The starting design was a helical minibinder of 69 residues, set against strands and neighbouring loops of its target, a DUF2690 domain-containing protein from Streptomyces. Every structure and binding outcome here was computed rather than measured.

Target sequence: MHLRNTVVTALATAAGITLGLLPATVTTAVAAPSPTANACTPGDARVVRSSDMAGPLVELLYSPSCRTAWGRVKQASSGDRVEVKNRLGARKTATVAGGSTTAKTGSVNDRNTQAWACVTTRSDNVACTDAY

Starting binder: QAERDRERARKAFVKYVAEKMKDPNFTLTEEEGVELYRALWKQLGLPSKITDEEIRRFVKQYLKYLSYQ

On the binder's first helix, Glu7, Arg10 and Lys11 met the target's stretch from Arg122 to Asn125. The third helix lay across target Met53, Trp116, Cys118 and Val126 through Cys128, with a salt bridge to Asp130, and the end of the binder reached target Lys85. Each mutation was made on the best design so far, which we'll call the parent.

## Design 1: Y68R

We begin at binder Tyr68, which rested against target Trp116 and Cys128 while its backbone hydrogen-bonded to Lys85. With arginine there, the binder was predicted to bind far less strongly. No reliable bound arrangement emerged, perhaps because a flexible, charged side chain was a poor substitute for a ring on this hydrophobic patch.

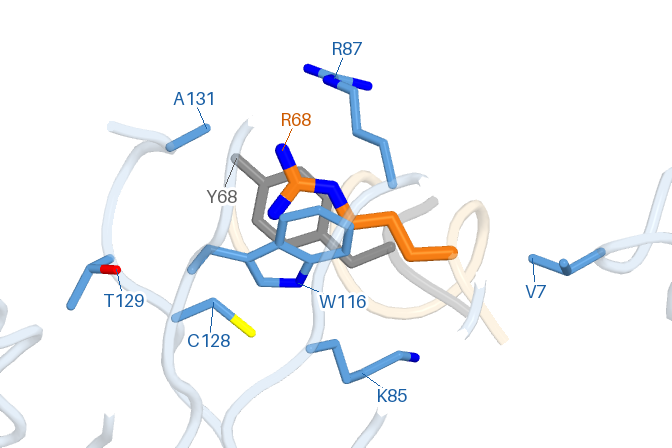
Y68R, with the old side chain gray, the new one orange, and target residues including Lys85, Trp116 and Cys128 blue. Here and below, any dashes link polar atoms that lie close in one sampled model; the text follows the consensus of the predictions, so the two can differ.

## Design 2: Y62K

Binder Tyr62 leaned on target Val126. Following Y62K, predicted binding was sharply reduced. The binder could not be placed with confidence, and one plausible reason is that valine offers nothing to compensate a charge.

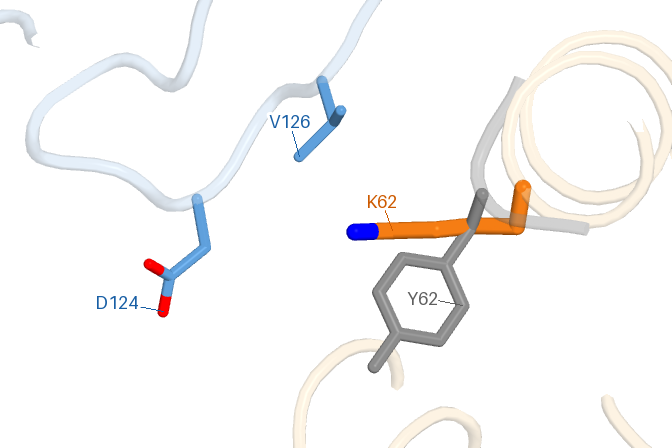
Y62K beside target Asp124 and Val126.

## Design 3: Y65M

Binder Tyr65 covered target Cys118, Val126 and Cys128. Modelling Y65M suggested much poorer binding, with no dependable pose. Methionine is hydrophobic too, so greasiness alone was apparently not enough.

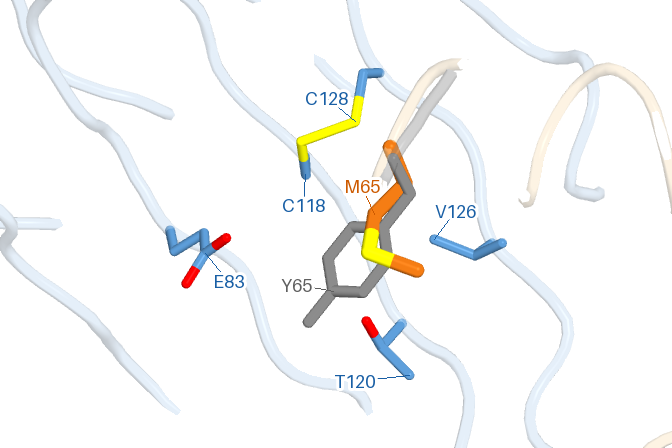
Y65M laid onto the parent's pose, near target Cys118, Val126 and Cys128.

## Design 4: F58Y

Binder Phe58 only grazed target Asp124 and Asn125. For F58Y, predicted affinity was similar to the parent's. The tyrosine hydrogen-bonded to the backbone of Asp124 without evident benefit, and the mutation was not kept.

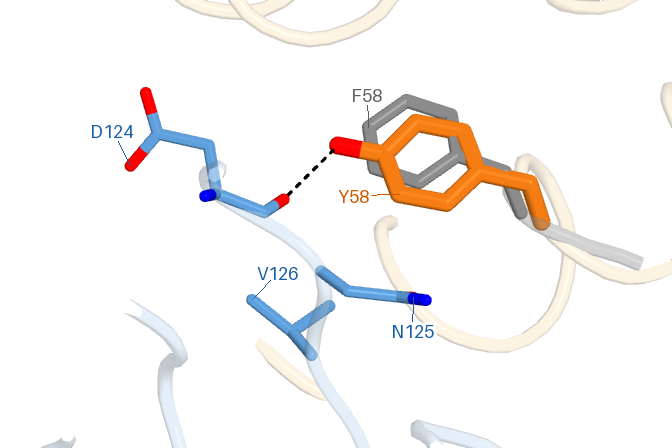
F58Y with target Asp124, Asn125 and Val126.

## Design 5: Q69L

The binder's last residue, Gln69, hydrogen-bonded through its backbone to target Lys85. With leucine, computed binding worsened greatly, and the placement became uncertain. Leucine has the same backbone, so that contact doesn't explain the loss.

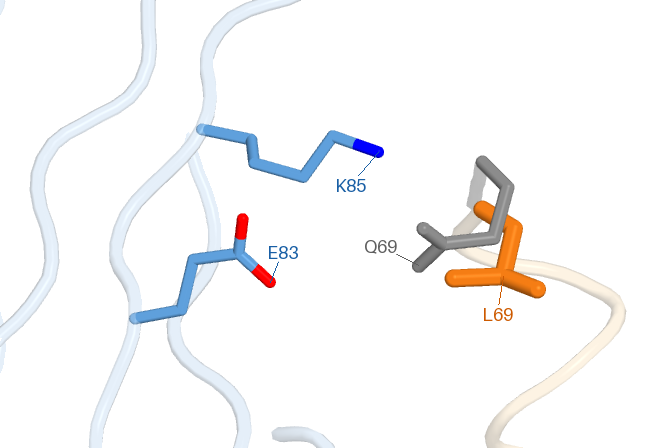
Q69L near target Glu83 and Lys85.

## Design 6: K11P

Binder Lys11 lay against target Asp124 in a salt bridge and hydrogen-bonded to the backbone of Arg122. Given a proline here, the binder was expected to bind much more weakly. It found no convincing pose. Proline removes the charge and tends to disrupt helices, and either could have mattered.

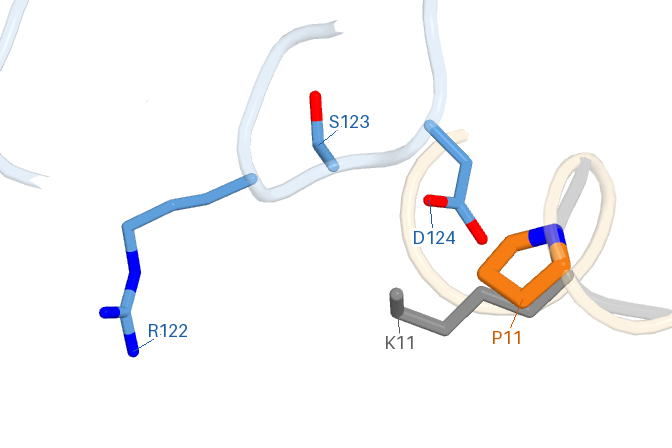
K11P overlaid on the parent's pose, by target Arg122, Ser123 and Asp124.

## Design 7: Y65Q

Back to binder Tyr65, over target Cys118, Val126 and Cys128. After the change to glutamine, modelled binding fell steeply, leaving no trustworthy pose. Taken with methionine, this suggested that the patch favored a broad ring over a flexible chain, polar or not.

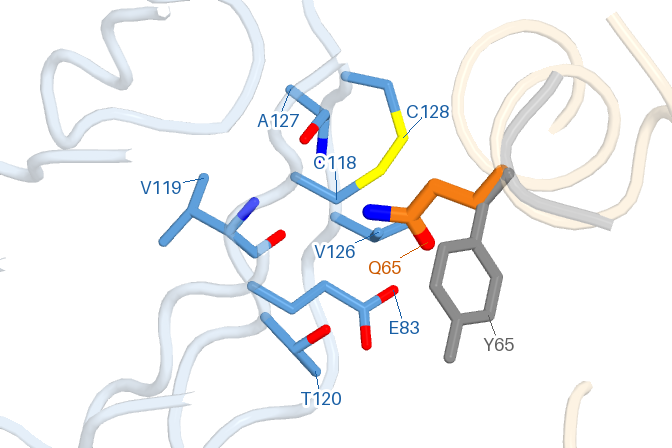
Y65Q placed on the parent's pose, over target Cys118, Val126 and Cys128.

## Design 8: Q61E

Binder Gln61 touched target Met53, Val126 and Ala127. The calculation for Q61E pointed to better binding, and this design became the parent. Glutamate, similar in shape but negatively charged, kept steady contact only with Met53, so the contacts don't account for the gain.

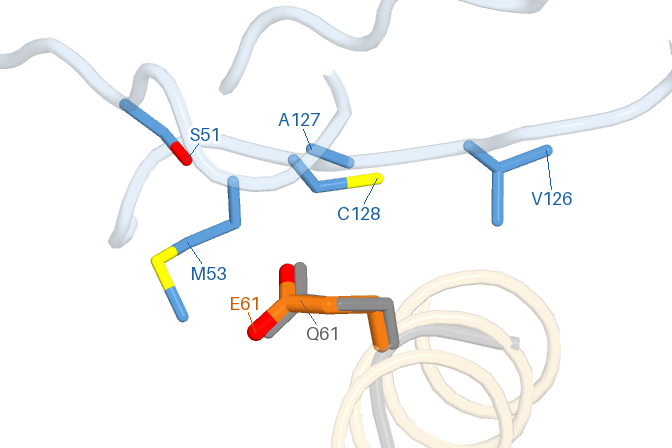
Q61E among target Met53, Val126 and Ala127.

## Design 9: F58Y

With Glu61 in place, binder Phe58, still brushing target Asp124 and Asn125, again became tyrosine. Predicted affinity was lower than the parent's. The hydrogen bond to Asp124's backbone formed again, and binder Gln69 regained a backbone bond to target Lys85 that this parent lacked. In neither background did the hydroxyl help, possibly because it had to shed water to make its bond.

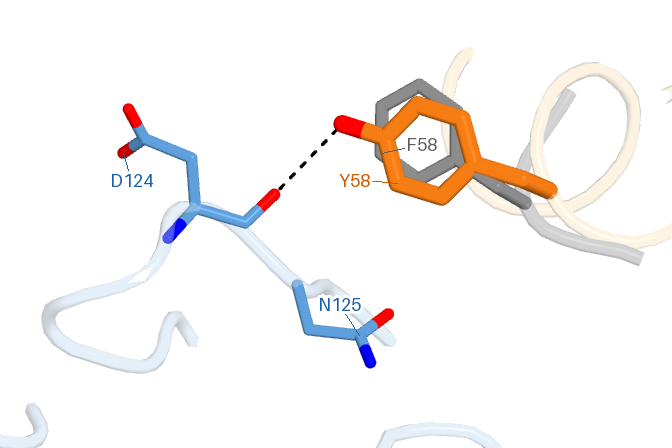
F58Y next to target Asp124 and Asn125.

## Design 10: E61V

Binder Glu61 sat against target Met53. With valine, predicted binding deteriorated badly, and no clear pose was found. Valine is shorter and less comfortable in a helix than either glutamine or glutamate, which may be why.

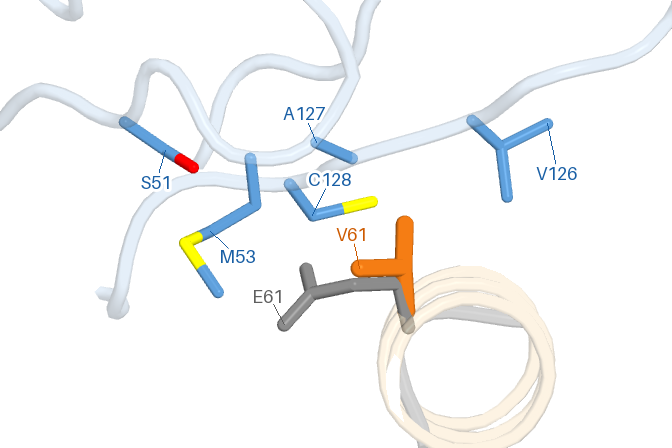
E61V superimposed on the parent's pose, near target Met53, Val126 and Ala127.

## Design 11: Y68R

In this parent, binder Tyr68 contacted target Lys85, Trp116 and Cys128 and also hydrogen-bonded to the backbone of Ala131. Mutated to arginine, the binder was predicted to hold the target far less tightly. Arginine preserved those contacts except the Ala131 bond, while binder Arg10 lost its packing against target Asp124. Merely reaching the patch, it seems, did not replace the ring.

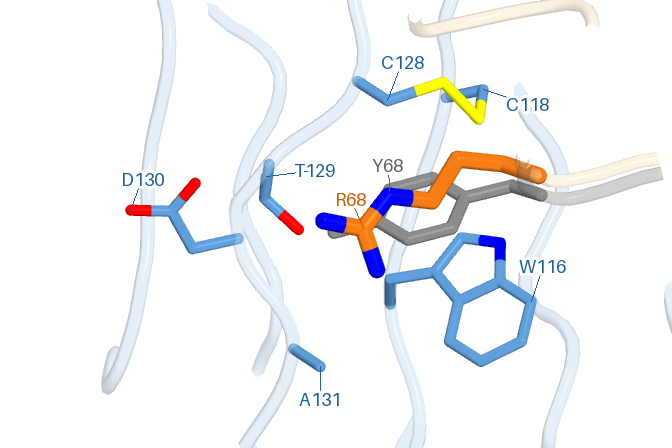
Y68R with target Trp116, Cys128 and Ala131.

## Design 12: R57K

Binder Arg57 lay along target Met53. Following R57K, computed binding was reduced. Lysine still touched Met53, but binder Tyr68 lost its backbone bond to target Lys85. Since the charge was unchanged, arginine's length or flat tip may have counted.

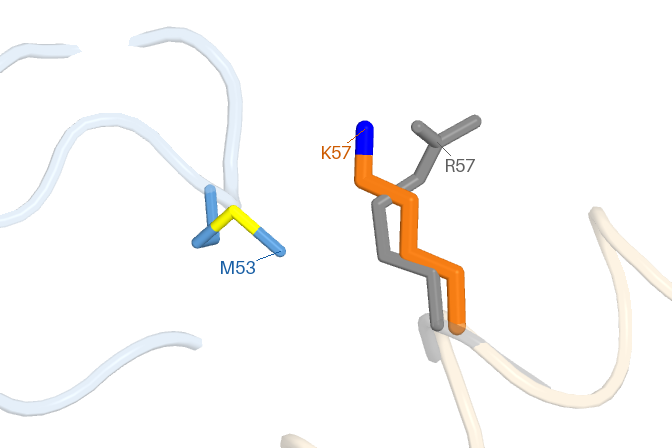
R57K beside target Met53.

## Design 13: E3K

Binder Glu3 just skimmed target Ser123. Modelling a charge reversal to lysine suggested poorer binding. Lysine made no consistent contact with the target, and so small a change at the interface leaves the cause unclear.

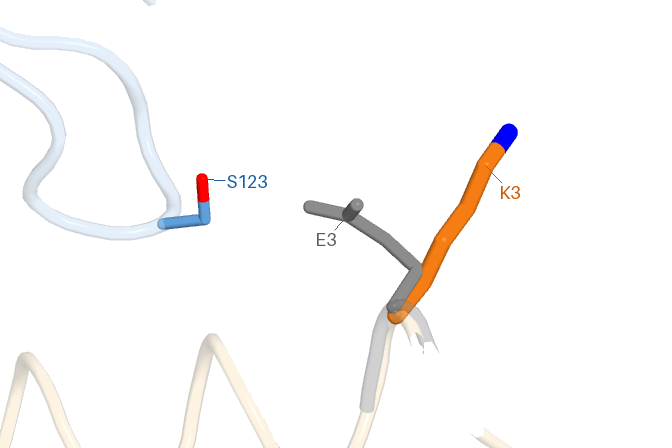
E3K and target Ser123.

## Design 14: Q69G

In the parent, binder Gln69 had only glancing contact with target Glu83 and Lys85. The glycine variant's predicted affinity was lower. Its backbone bonded to Lys85, while binder Tyr68 traded its own Lys85 bond for one to the backbone of target Thr129. Along with leucine's result, this hinted that a polar side chain suited the terminus.

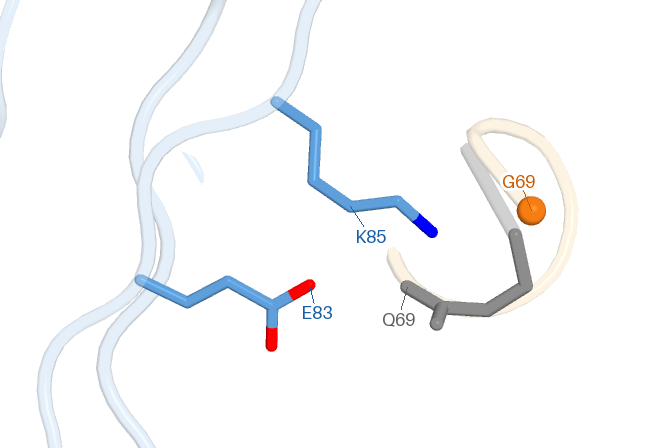
Q69G by target Glu83 and Lys85.

## Design 15: Y68D

Next, aspartate replaced binder Tyr68, which packed against target Trp116 and Cys128 and bonded to Lys85 and Ala131. Predicted binding worsened severely, without a credible pose. Both charges had now fared badly here, consistent with a need for aromatic surface.

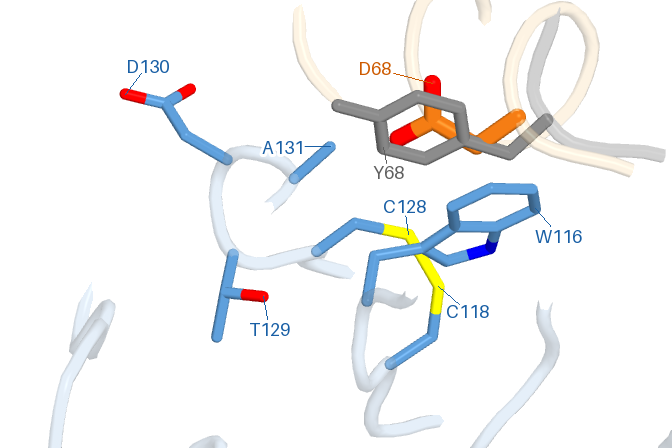
Y68D laid over the parent's pose, with target Trp116, Cys128 and Ala131.

## Design 16: V14K

Binder Val14 scarcely reached target Asp124. With lysine there, the binder was predicted to bind far more strongly, and V14K/Q61E became the parent. Lys14 packed against Asp124, formed a salt bridge with it and hydrogen-bonded to its backbone. The likely advantage was a positive side chain long enough to join binder Lys11 at that acid.

Other contacts shifted too. Binder Glu3 now packed against and hydrogen-bonded to target Ser123, while binder Glu7 came near the like charge of Asp124. The binder also gave up Lys11's bond to target Arg122, Lys64's packing against target Cys128 and Tyr68's bond to target Lys85.

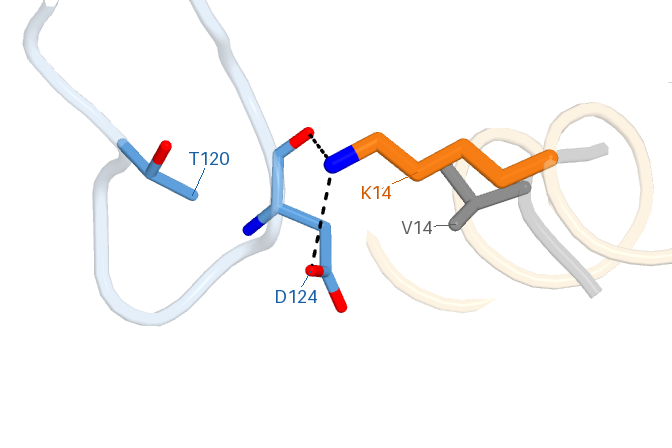
V14K with target Thr120 and Asp124.

## Design 17: K64N

Binder Lys64 formed a salt bridge with target Asp130 and a hydrogen bond to the backbone of Cys128. Following K64N, expected binding was greatly diminished, and the pose was unresolved. Asparagine, short and neutral, probably could not serve both partners.

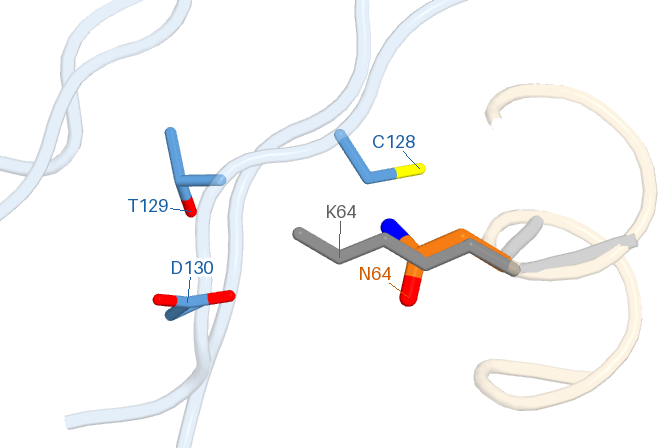
K64N set onto the parent's pose, near target Cys128, Thr129 and Asp130.

## Design 18: Y65M

Binder Tyr65 still covered target Cys118, Val126 and Cys128. Modelling methionine in this parent indicated much poorer binding, again without a reliable placement. Lys14 apparently could not make up for the missing ring.

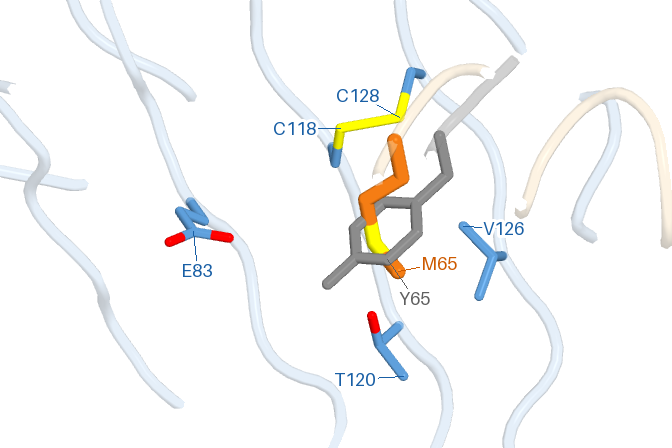
Y65M near target Cys118, Val126 and Cys128.

## Design 19: R57E

Binder Arg57, against target Met53, had its charge reversed. Predicted affinity was far below the parent's. Glutamate still touched Met53, but binder Glu3 and Phe58 lost their packing against target Ser123 and Asn125, respectively, and binder Tyr68 lost its bond to target Thr129's backbone. Like lysine, glutamate lacks arginine's shape, and it may also have repelled binder Glu61, one helical turn away.

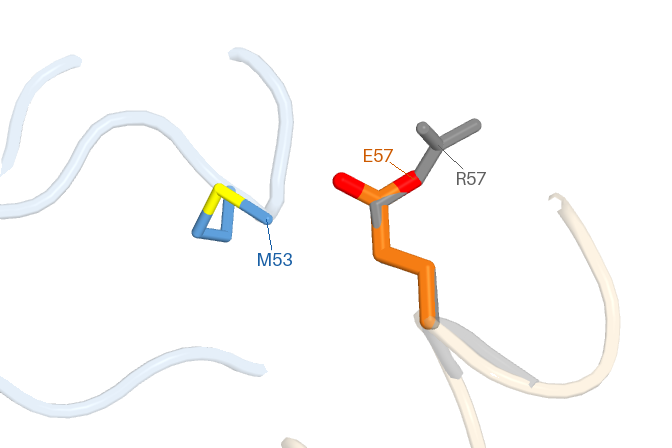
R57E beside target Met53, with the parent binder laid onto the new pose.

## What this target wants

The best design was V14K/Q61E, predicted to bind far better than the start, with a confidently modelled interface.

Final binder: QAERDRERARKAFKKYVAEKMKDPNFTLTEEEGVELYRALWKQLGLPSKITDEEIRRFVKEYLKYLSYQ

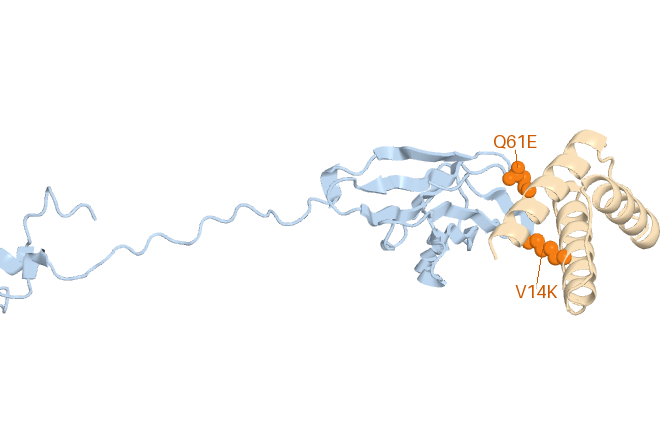
The whole final complex, with the target pale blue, the binder pale orange and the V14K/Q61E side chains as orange spheres.

The predictions favored long, positive side chains on the binder's first helix, with Arg10, Lys11 and Lys14 gathered around target Asp124, and Glu3 retained beside target Ser123. On the third helix they favored tyrosines at 62, 65 and 68, covering the target's Val126, Cys118, Cys128 and Trp116. Around those rings, they preferred lysine at binder position 64 to pair with target Asp130, arginine at 57 and glutamate at 61 against target Met53, and glutamine at 69 near target Lys85.

They argued against trading those rings for charged or flexible side chains, putting proline at 11, shortening the side chains at 57, 61 or 64, or ending in leucine or glycine. Nor did they reward every added hydrogen bond: at binder position 58, phenylalanine did at least as well as tyrosine.